# Side-chain substitutions in a minibinder against a DUF309 protein

The starting design was a 79-residue minibinder that rested its first two helices and their neighbouring loops against a largely helical surface of a DUF309 domain-containing protein from Nitrososphaerota. All structures and binding outcomes here came from computation, not experiment.

Target sequence: MVCSTYRQQNRDMANQLLRYMVYLKNEKYLPQDASSILSLSRNILQDYKIIIRDARIATHFVELDMSIPSTVEIEKIKSKLSGIGSIVEIDRIVETDLDKKISLKMARELFNNEKYWKTHEVLEGTWKHTQGDERALLNGIILVAAALVHYQKGEQAICISILKRALVKLNNAYGNYHDIDIDSLKSQVTNMVNSAKVSSFKI

Starting binder: MRTREEILEAIHDVLEELAEVKNISLMYAIKLDLDGYSDEEKIKRLEAVIKEGEEKDSPKAKEVKRRLRELVEELKRVA

Predicted starting complex, target first:
Amino acid sequence: MVCSTYRQQNRDMANQLLRYMVYLKNEKYLPQDASSILSLSRNILQDYKIIIRDARIATHFVELDMSIPSTVEIEKIKSKLSGIGSIVEIDRIVETDLDKKISLKMARELFNNEKYWKTHEVLEGTWKHTQGDERALLNGIILVAAALVHYQKGEQAICISILKRALVKLNNAYGNYHDIDIDSLKSQVTNMVNSAKVSSFKI
Amino acid sequence: MRTREEILEAIHDVLEELAEVKNISLMYAIKLDLDGYSDEEKIKRLEAVIKEGEEKDSPKAKEVKRRLRELVEELKRVA
């Protein structure tokens, strides 16, 4: 479950929660382990009043989406989570208003590093200010990222359903869009839909 | 008369429109219409979306929700 807009609109100083993506090295987990990792993380951190929103499994990392009270020291969390994996990165999630060219370059880099949740967030910021064919194209790319978030949670049927909808939005798009090869993107998504086999890929 | 699949596709489109009008995430809209839920559970979740914040909705949000309600009723008839 993700409802960042509603929580951001209702955000106030009273709860003092800060949102982080915590990345743990992944040497043994598969997407079907996501719910077990989420439960384990919640159990490990139950005394800290931390909200662990989600766990997503990438090839080289486990992504823990969490909200942490500002009074909690991040270093103490690191040691507690080492049983799941070594922490390799901590990213503070902050709303930014980036220009389109920077956002699209960032989104491509995030996608190519399997950070699909953040990919969709960055692209939605751009999508809101677009119209016509560009808007449909961005909607399609956002749907691909959203589908791969579900893949990272072991939700393959949902992933395939969303990928089919992405192809509908991408139907009339072709060529390159800000260094993204749209023809290659459509081909790879089509292959995954037809084979019902999902994997990460580069754009 | 629309098929179940056509109704679900129309619901997807209206949820995307609602996300734009209310400035909420497309991923949130996608979660409300996930194939991983039974049609009964989809209906319950969609009705909750329609009701939430209804008194404070803009005229645009009210119109989009009106169309969503019509689609939910169509889904009930074929589900």

On the binder's first helix, H12 hydrogen-bonded to target R165, D13 and E16 formed salt bridges with target K169, and E20 paired with target R135. The second helix supplied nonpolar contacts: L26 lay against target E124, W127 and I142, M27 against target H120, A146 and V149, and I30 against target L143 and I162.

Each variant was made from the template, meaning the best design up to that point. Substituted positions always belong to the binder.

## 1. Positions 12, 25 and 27

Changing H to E at position 12, S to Y at position 25 and M to V at position 27 was expected to hurt binding. The variant gave up the histidine bonded to target R165, the loop serine bonded to target E124 and the reach of the methionine. It could not be placed reliably on the target, and no single substitution could be blamed.

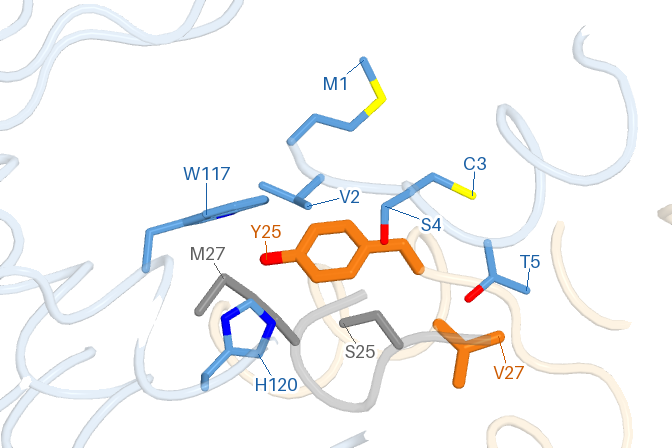
S to Y at position 25 and M to V at position 27 are overlaid on the template pose near target C3, W117 and H120, with old side chains gray, new ones orange and target residues blue. The close-ups each come from a single predicted structure, whose polar contacts are dashed; the description keeps to bonds found in a majority of the models.

## 2. Positions 23, 27 and 34

N to D at position 23, M to K at position 27 and L to K at position 34 were together predicted to hurt. Binder N23 had hydrogen-bonded to target K128, while M27 and L34 had covered nonpolar residues, including target V149 and I158 respectively. Charged lysines may suit those surfaces poorly, though no dependable pose emerged to show it.

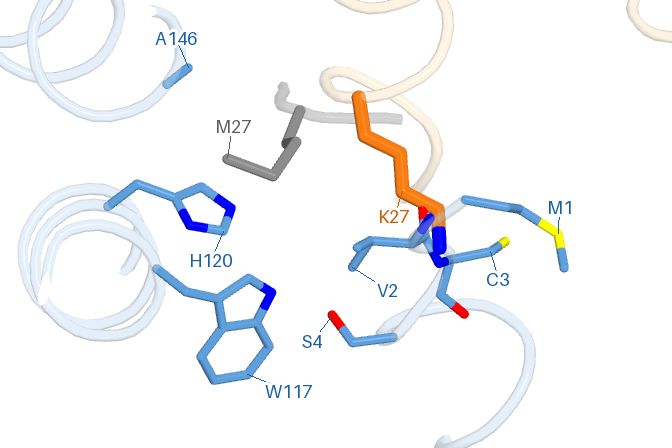
M to K at position 27 is overlaid on the template pose near target W117, H120 and A146.

## 3. Positions 20, 24 and 31

This variant combined E to K at position 20, I to F at position 24 and K to L at position 31, and was expected to hurt. The original residues had contacted target R135, Y6 and M1, respectively. Reversing the charge beside that arginine was a plausible cost, but the new binding arrangement was uncertain.

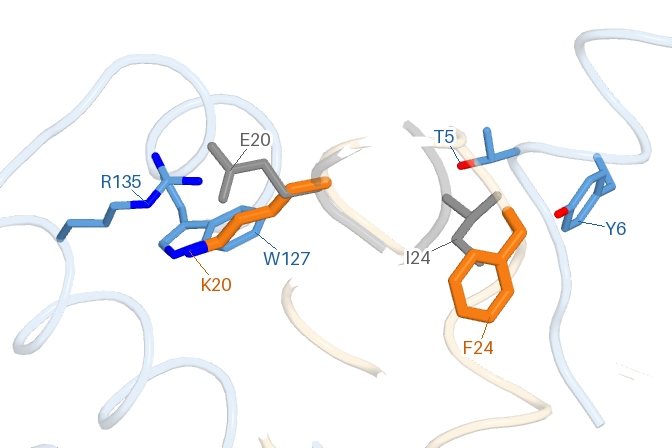
E to K at position 20 and I to F at position 24 appear on the template pose with target Y6, W127 and R135.

## 4. Positions 9, 28 and 34

The prediction for E to M at position 9, Y to Q at position 28 and L to A at position 34 was that they would hurt. Binder E9 had only grazed target V168, whereas Y28 and L34 had rested on target C3 and I158. Without a trustworthy model of the new complex, the cause remained open.

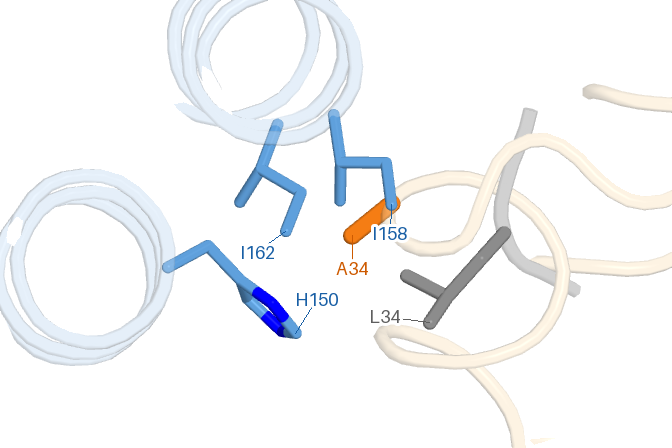
L to A at position 34 is drawn on the template pose beside target H150, I158 and I162.

## 5. Positions 9, 16 and 34

Changing E to D at position 9, E to M at position 16 and L to A at position 34 was expected to help greatly. The binder shifted, and its shorter D9 formed salt bridges with target R165 and K169. M16 lay against target W127, replacing the glutamate's polar links to target N139 and K169. A34 merely brushed target I158 and S161.

Binder H12 also gained a hydrogen bond to target N139 and contact with target L143, while binder S25 and L26 lost their hydrogen bonds to target E124. Better seating of the first helix may explain the gain, although no substitution was isolated. All three were carried into the new template.

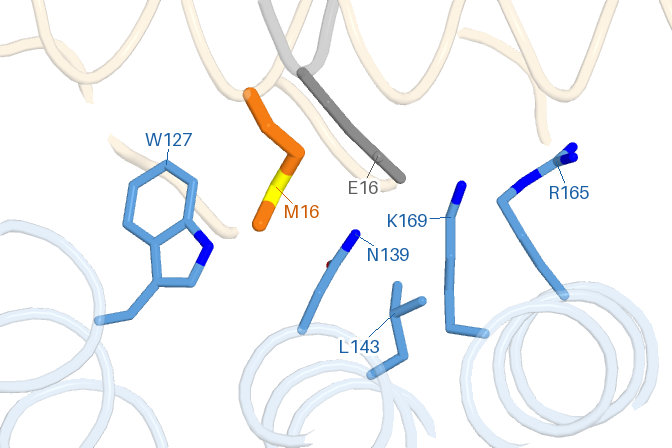
E to M at position 16 is shown with target W127, N139, L143, R165 and K169.

## 6. Position 12

On its own, H to D at position 12 was predicted to hurt badly. The histidine had bonded to target N139 while fitting against target L143 and R165, and the variant had no reliable pose. A small carboxylate probably could not replace a ring that provided both packing and hydrogen bonding.

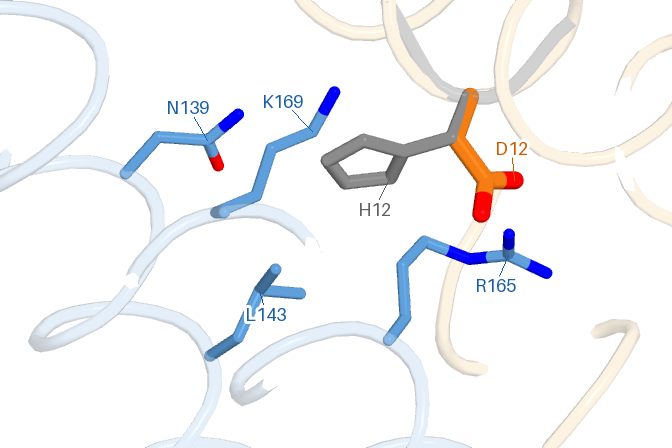
H to D at position 12 is overlaid on the template pose among target N139, L143 and R165.

## 7. Positions 9, 35 and 36

Together, D to L at position 9, D to Y at position 35 and G to R at position 36 were expected to hurt severely. Leucine could not keep the salt bridges to target R165 and K169. In the binder's loop, bulky residues replaced D35, whose backbone had bonded to target S161, and G36, which had skimmed target I158. The pose became uncertain, and either region could have been responsible.

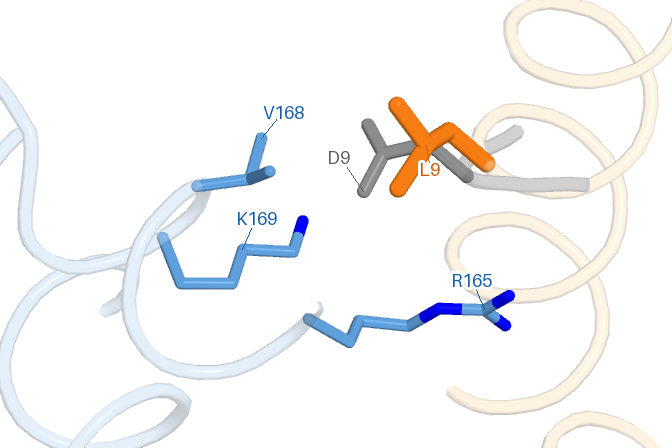
D to L at position 9 appears beside target R165, V168 and K169.

## 8. Position 34

A to Y at position 34 was expected to help. Where alanine had hardly reached the target, tyrosine spread across target A157, I158 and S161, suggesting that this patch rewarded a broad side chain. Binder D35 gained a hydrogen bond to target S161, and binder L26 met target H120. Although binder D9 lost its bridge to target R165 and binder I30 left target A146, this variant became the template.

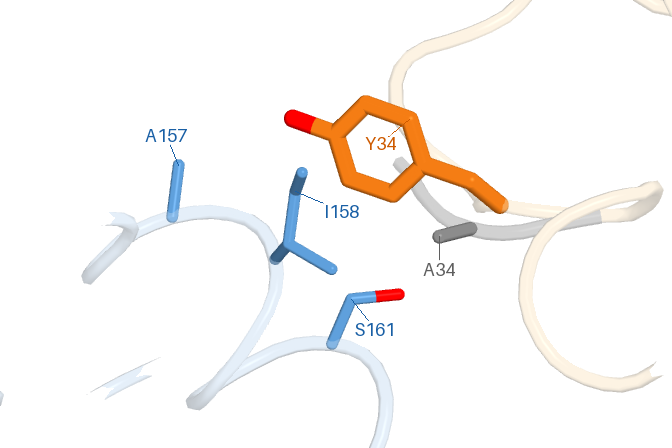
A to Y at position 34 is shown with target A157, I158 and S161.

## 9. Position 12

The substitution of H to E at position 12 was predicted to hurt greatly. As with aspartate, no convincing pose remained. An acid might look attractive near target R165, but both results suggested that the histidine's fit among target N139, L143 and R165 mattered more than an opposite charge.

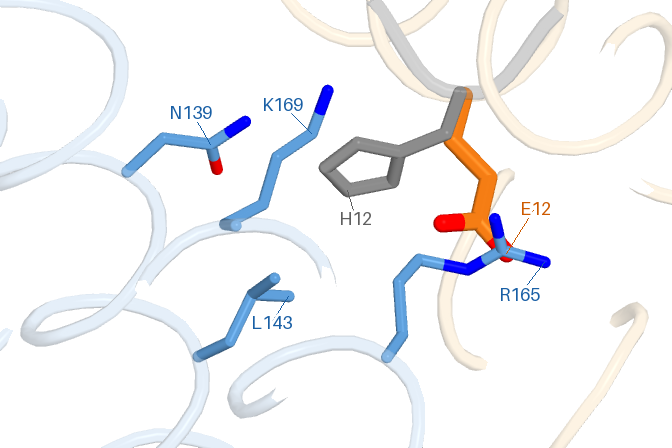
H to E at position 12 is drawn on the template pose with target N139, L143 and R165.

## 10. Positions 13, 20 and 33

Combining D to N at position 13, E to I at position 20 and D to F at position 33 was expected to hurt a great deal. N13 made a hydrogen bond to target K169 in place of a salt bridge. I20 kept contact with target W127 but lost K128, and F33 leaned on target R165 where aspartate had paired with its charge. Removing acids from this basic surface probably outweighed the restored bridge between binder D9 and target R165.

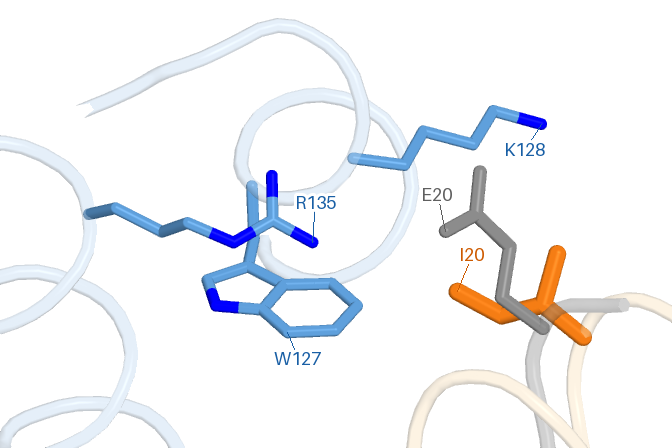
E to I at position 20 appears with target W127, K128 and R135.

## 11. Position 13

Changing D to L at position 13 was predicted to hurt sharply. The aspartate had formed a salt bridge with target K169, and with leucine the binder could not be positioned with confidence. This single substitution supported the inference that the charge pair helped anchor the first helix.

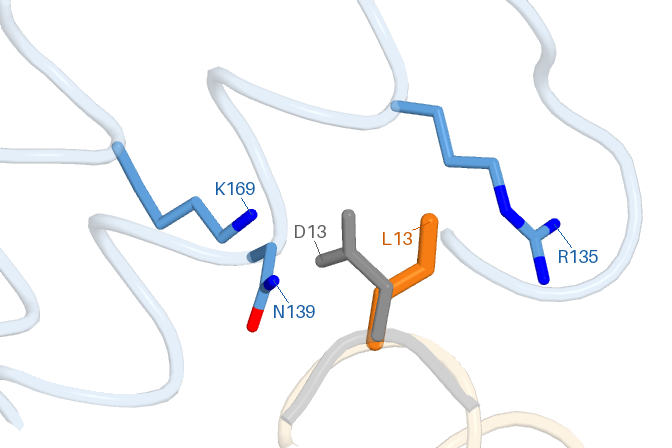
D to L at position 13 is overlaid on the template pose near target R135, N139 and K169.

## 12. Position 31

For K to E at position 31, the expectation was that it would help. Lysine had made only glancing contact with target H150 and I158, whereas glutamate settled against both and hydrogen-bonded to the histidine. A hydrogen-bond acceptor apparently suited this spot. Binder L26 also traded target H120 for W127 and I142, and E31 was kept in the template.

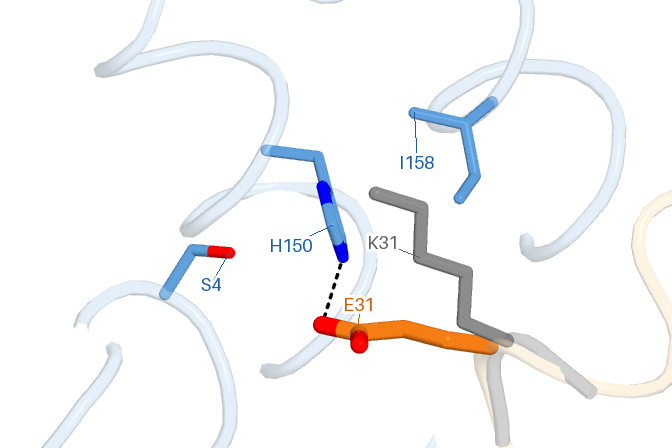
K to E at position 31 is shown beside target S4, H150 and I158.

## 13. Positions 16, 33 and 35

M to L at position 16, D to T at position 33 and D to E at position 35 were jointly expected to hurt. The binder moved, with L16 meeting target L143 and R165 instead of W127. T33 lost the salt bridge to target R165. E35 gave up bonds to target S161 and K164 and lay on target I158, near the like charge of target E155.

The first helix gained bonds to target R165 and R135, but binder D9 parted from target K169 and binder H12 from target N139 and L143. The new contacts seemingly did not repay these losses.

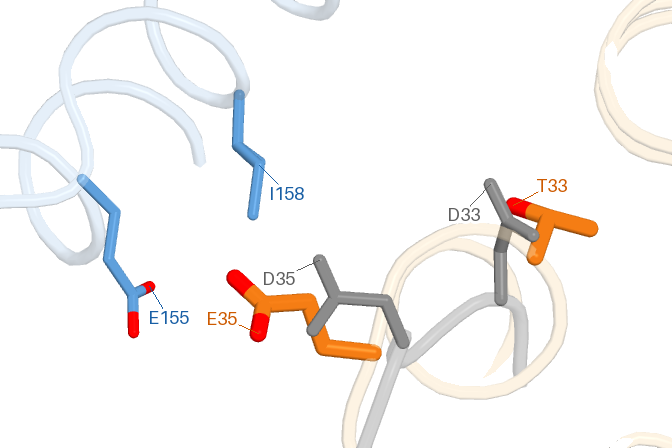
D to E at position 35 and D to T at position 33 are shown with target E155 and I158, with the old binder overlaid on the new pose.

## 14. Position 5

E to W at position 5 was predicted to hurt. On the first helix, glutamate had scarcely reached target R165, while tryptophan rested on target V168. The contacts did not explain this outcome.

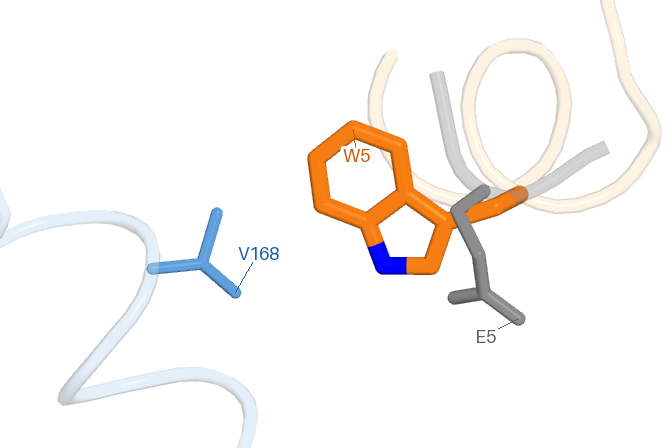
E to W at position 5 appears next to target V168.

## 15. Positions 17, 26 and 27

A variant with E to I at position 17, L to I at position 26 and M to A at position 27 was expected to hurt heavily. Binder E17 had only brushed target W127, but L26 and M27 had supplied much of the second helix's packing. Altered branching and a shortened side chain may have spoiled that fit, though there was no reliable pose to confirm it.

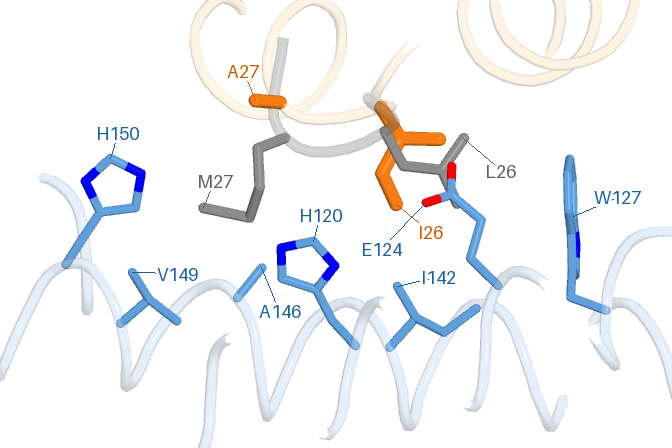
L to I at position 26 and M to A at position 27 are shown among target H120, E124, W127, I142, A146 and V149.

## 16. Position 9

Changing D to Q at position 9 was expected to hurt. Neutral glutamine hydrogen-bonded to target R165, whereas aspartate had formed salt bridges with target R165 and K169. Polarity alone appeared insufficient beside these positive charges.

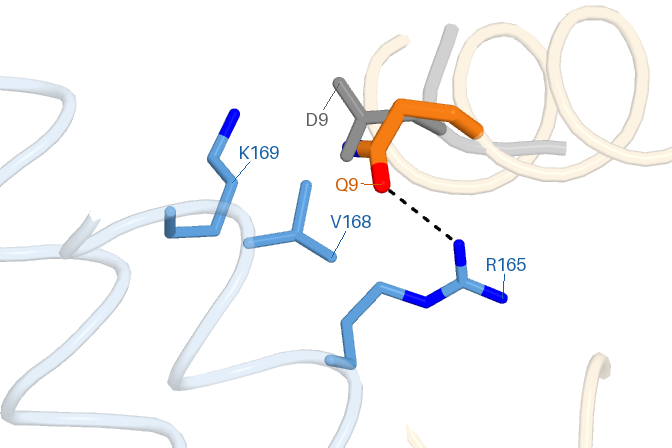
D to Q at position 9 is drawn with target R165, V168 and K169.

## What the predictions favored

The best design was variant 12, predicted to bind far better than the start. It carried E to D at position 9, E to M at position 16, K to E at position 31 and L to Y at position 34.

Final binder: MRTREEILDAIHDVLMELAEVKNISLMYAIELDYDGYSDEEKIKRLEAVIKEGEEKDSPKAKEVKRRLRELVEELKRVA

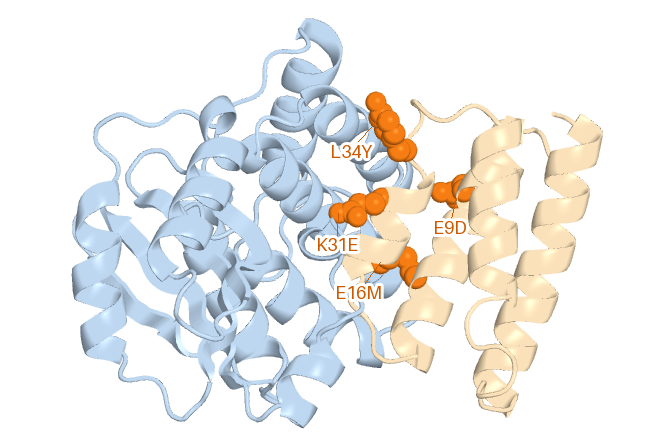
The final complex is shown with the target pale blue, the binder pale orange and side chains that differ from the start as orange spheres.

The predictions favored acids facing the target's basic residues. Single substitutions supported aspartate at binder positions 9 and 13, which between them engaged target R165 and K169. Binder E20, D33 and D35 paired with target R135, R165 and K164, respectively, but were changed only in combinations. Also favored were histidine at position 12 against target N139 and L143, glutamate at position 31 for target H150, and a broad tyrosine at position 34 over target A157 and I158.

Nonpolar binder residues completed the modelled interface: M16 and L26 on target W127, M27 on target A146 and V149, and I30 on target L143 and I162. Their individual contributions were not tested.

The clearest things to avoid, by these predictions, were an acid at position 12 and loss of the charge at position 9 or 13. Tryptophan at position 5 was also disfavored, as was every combination that shortened M27 or put a charge in its place.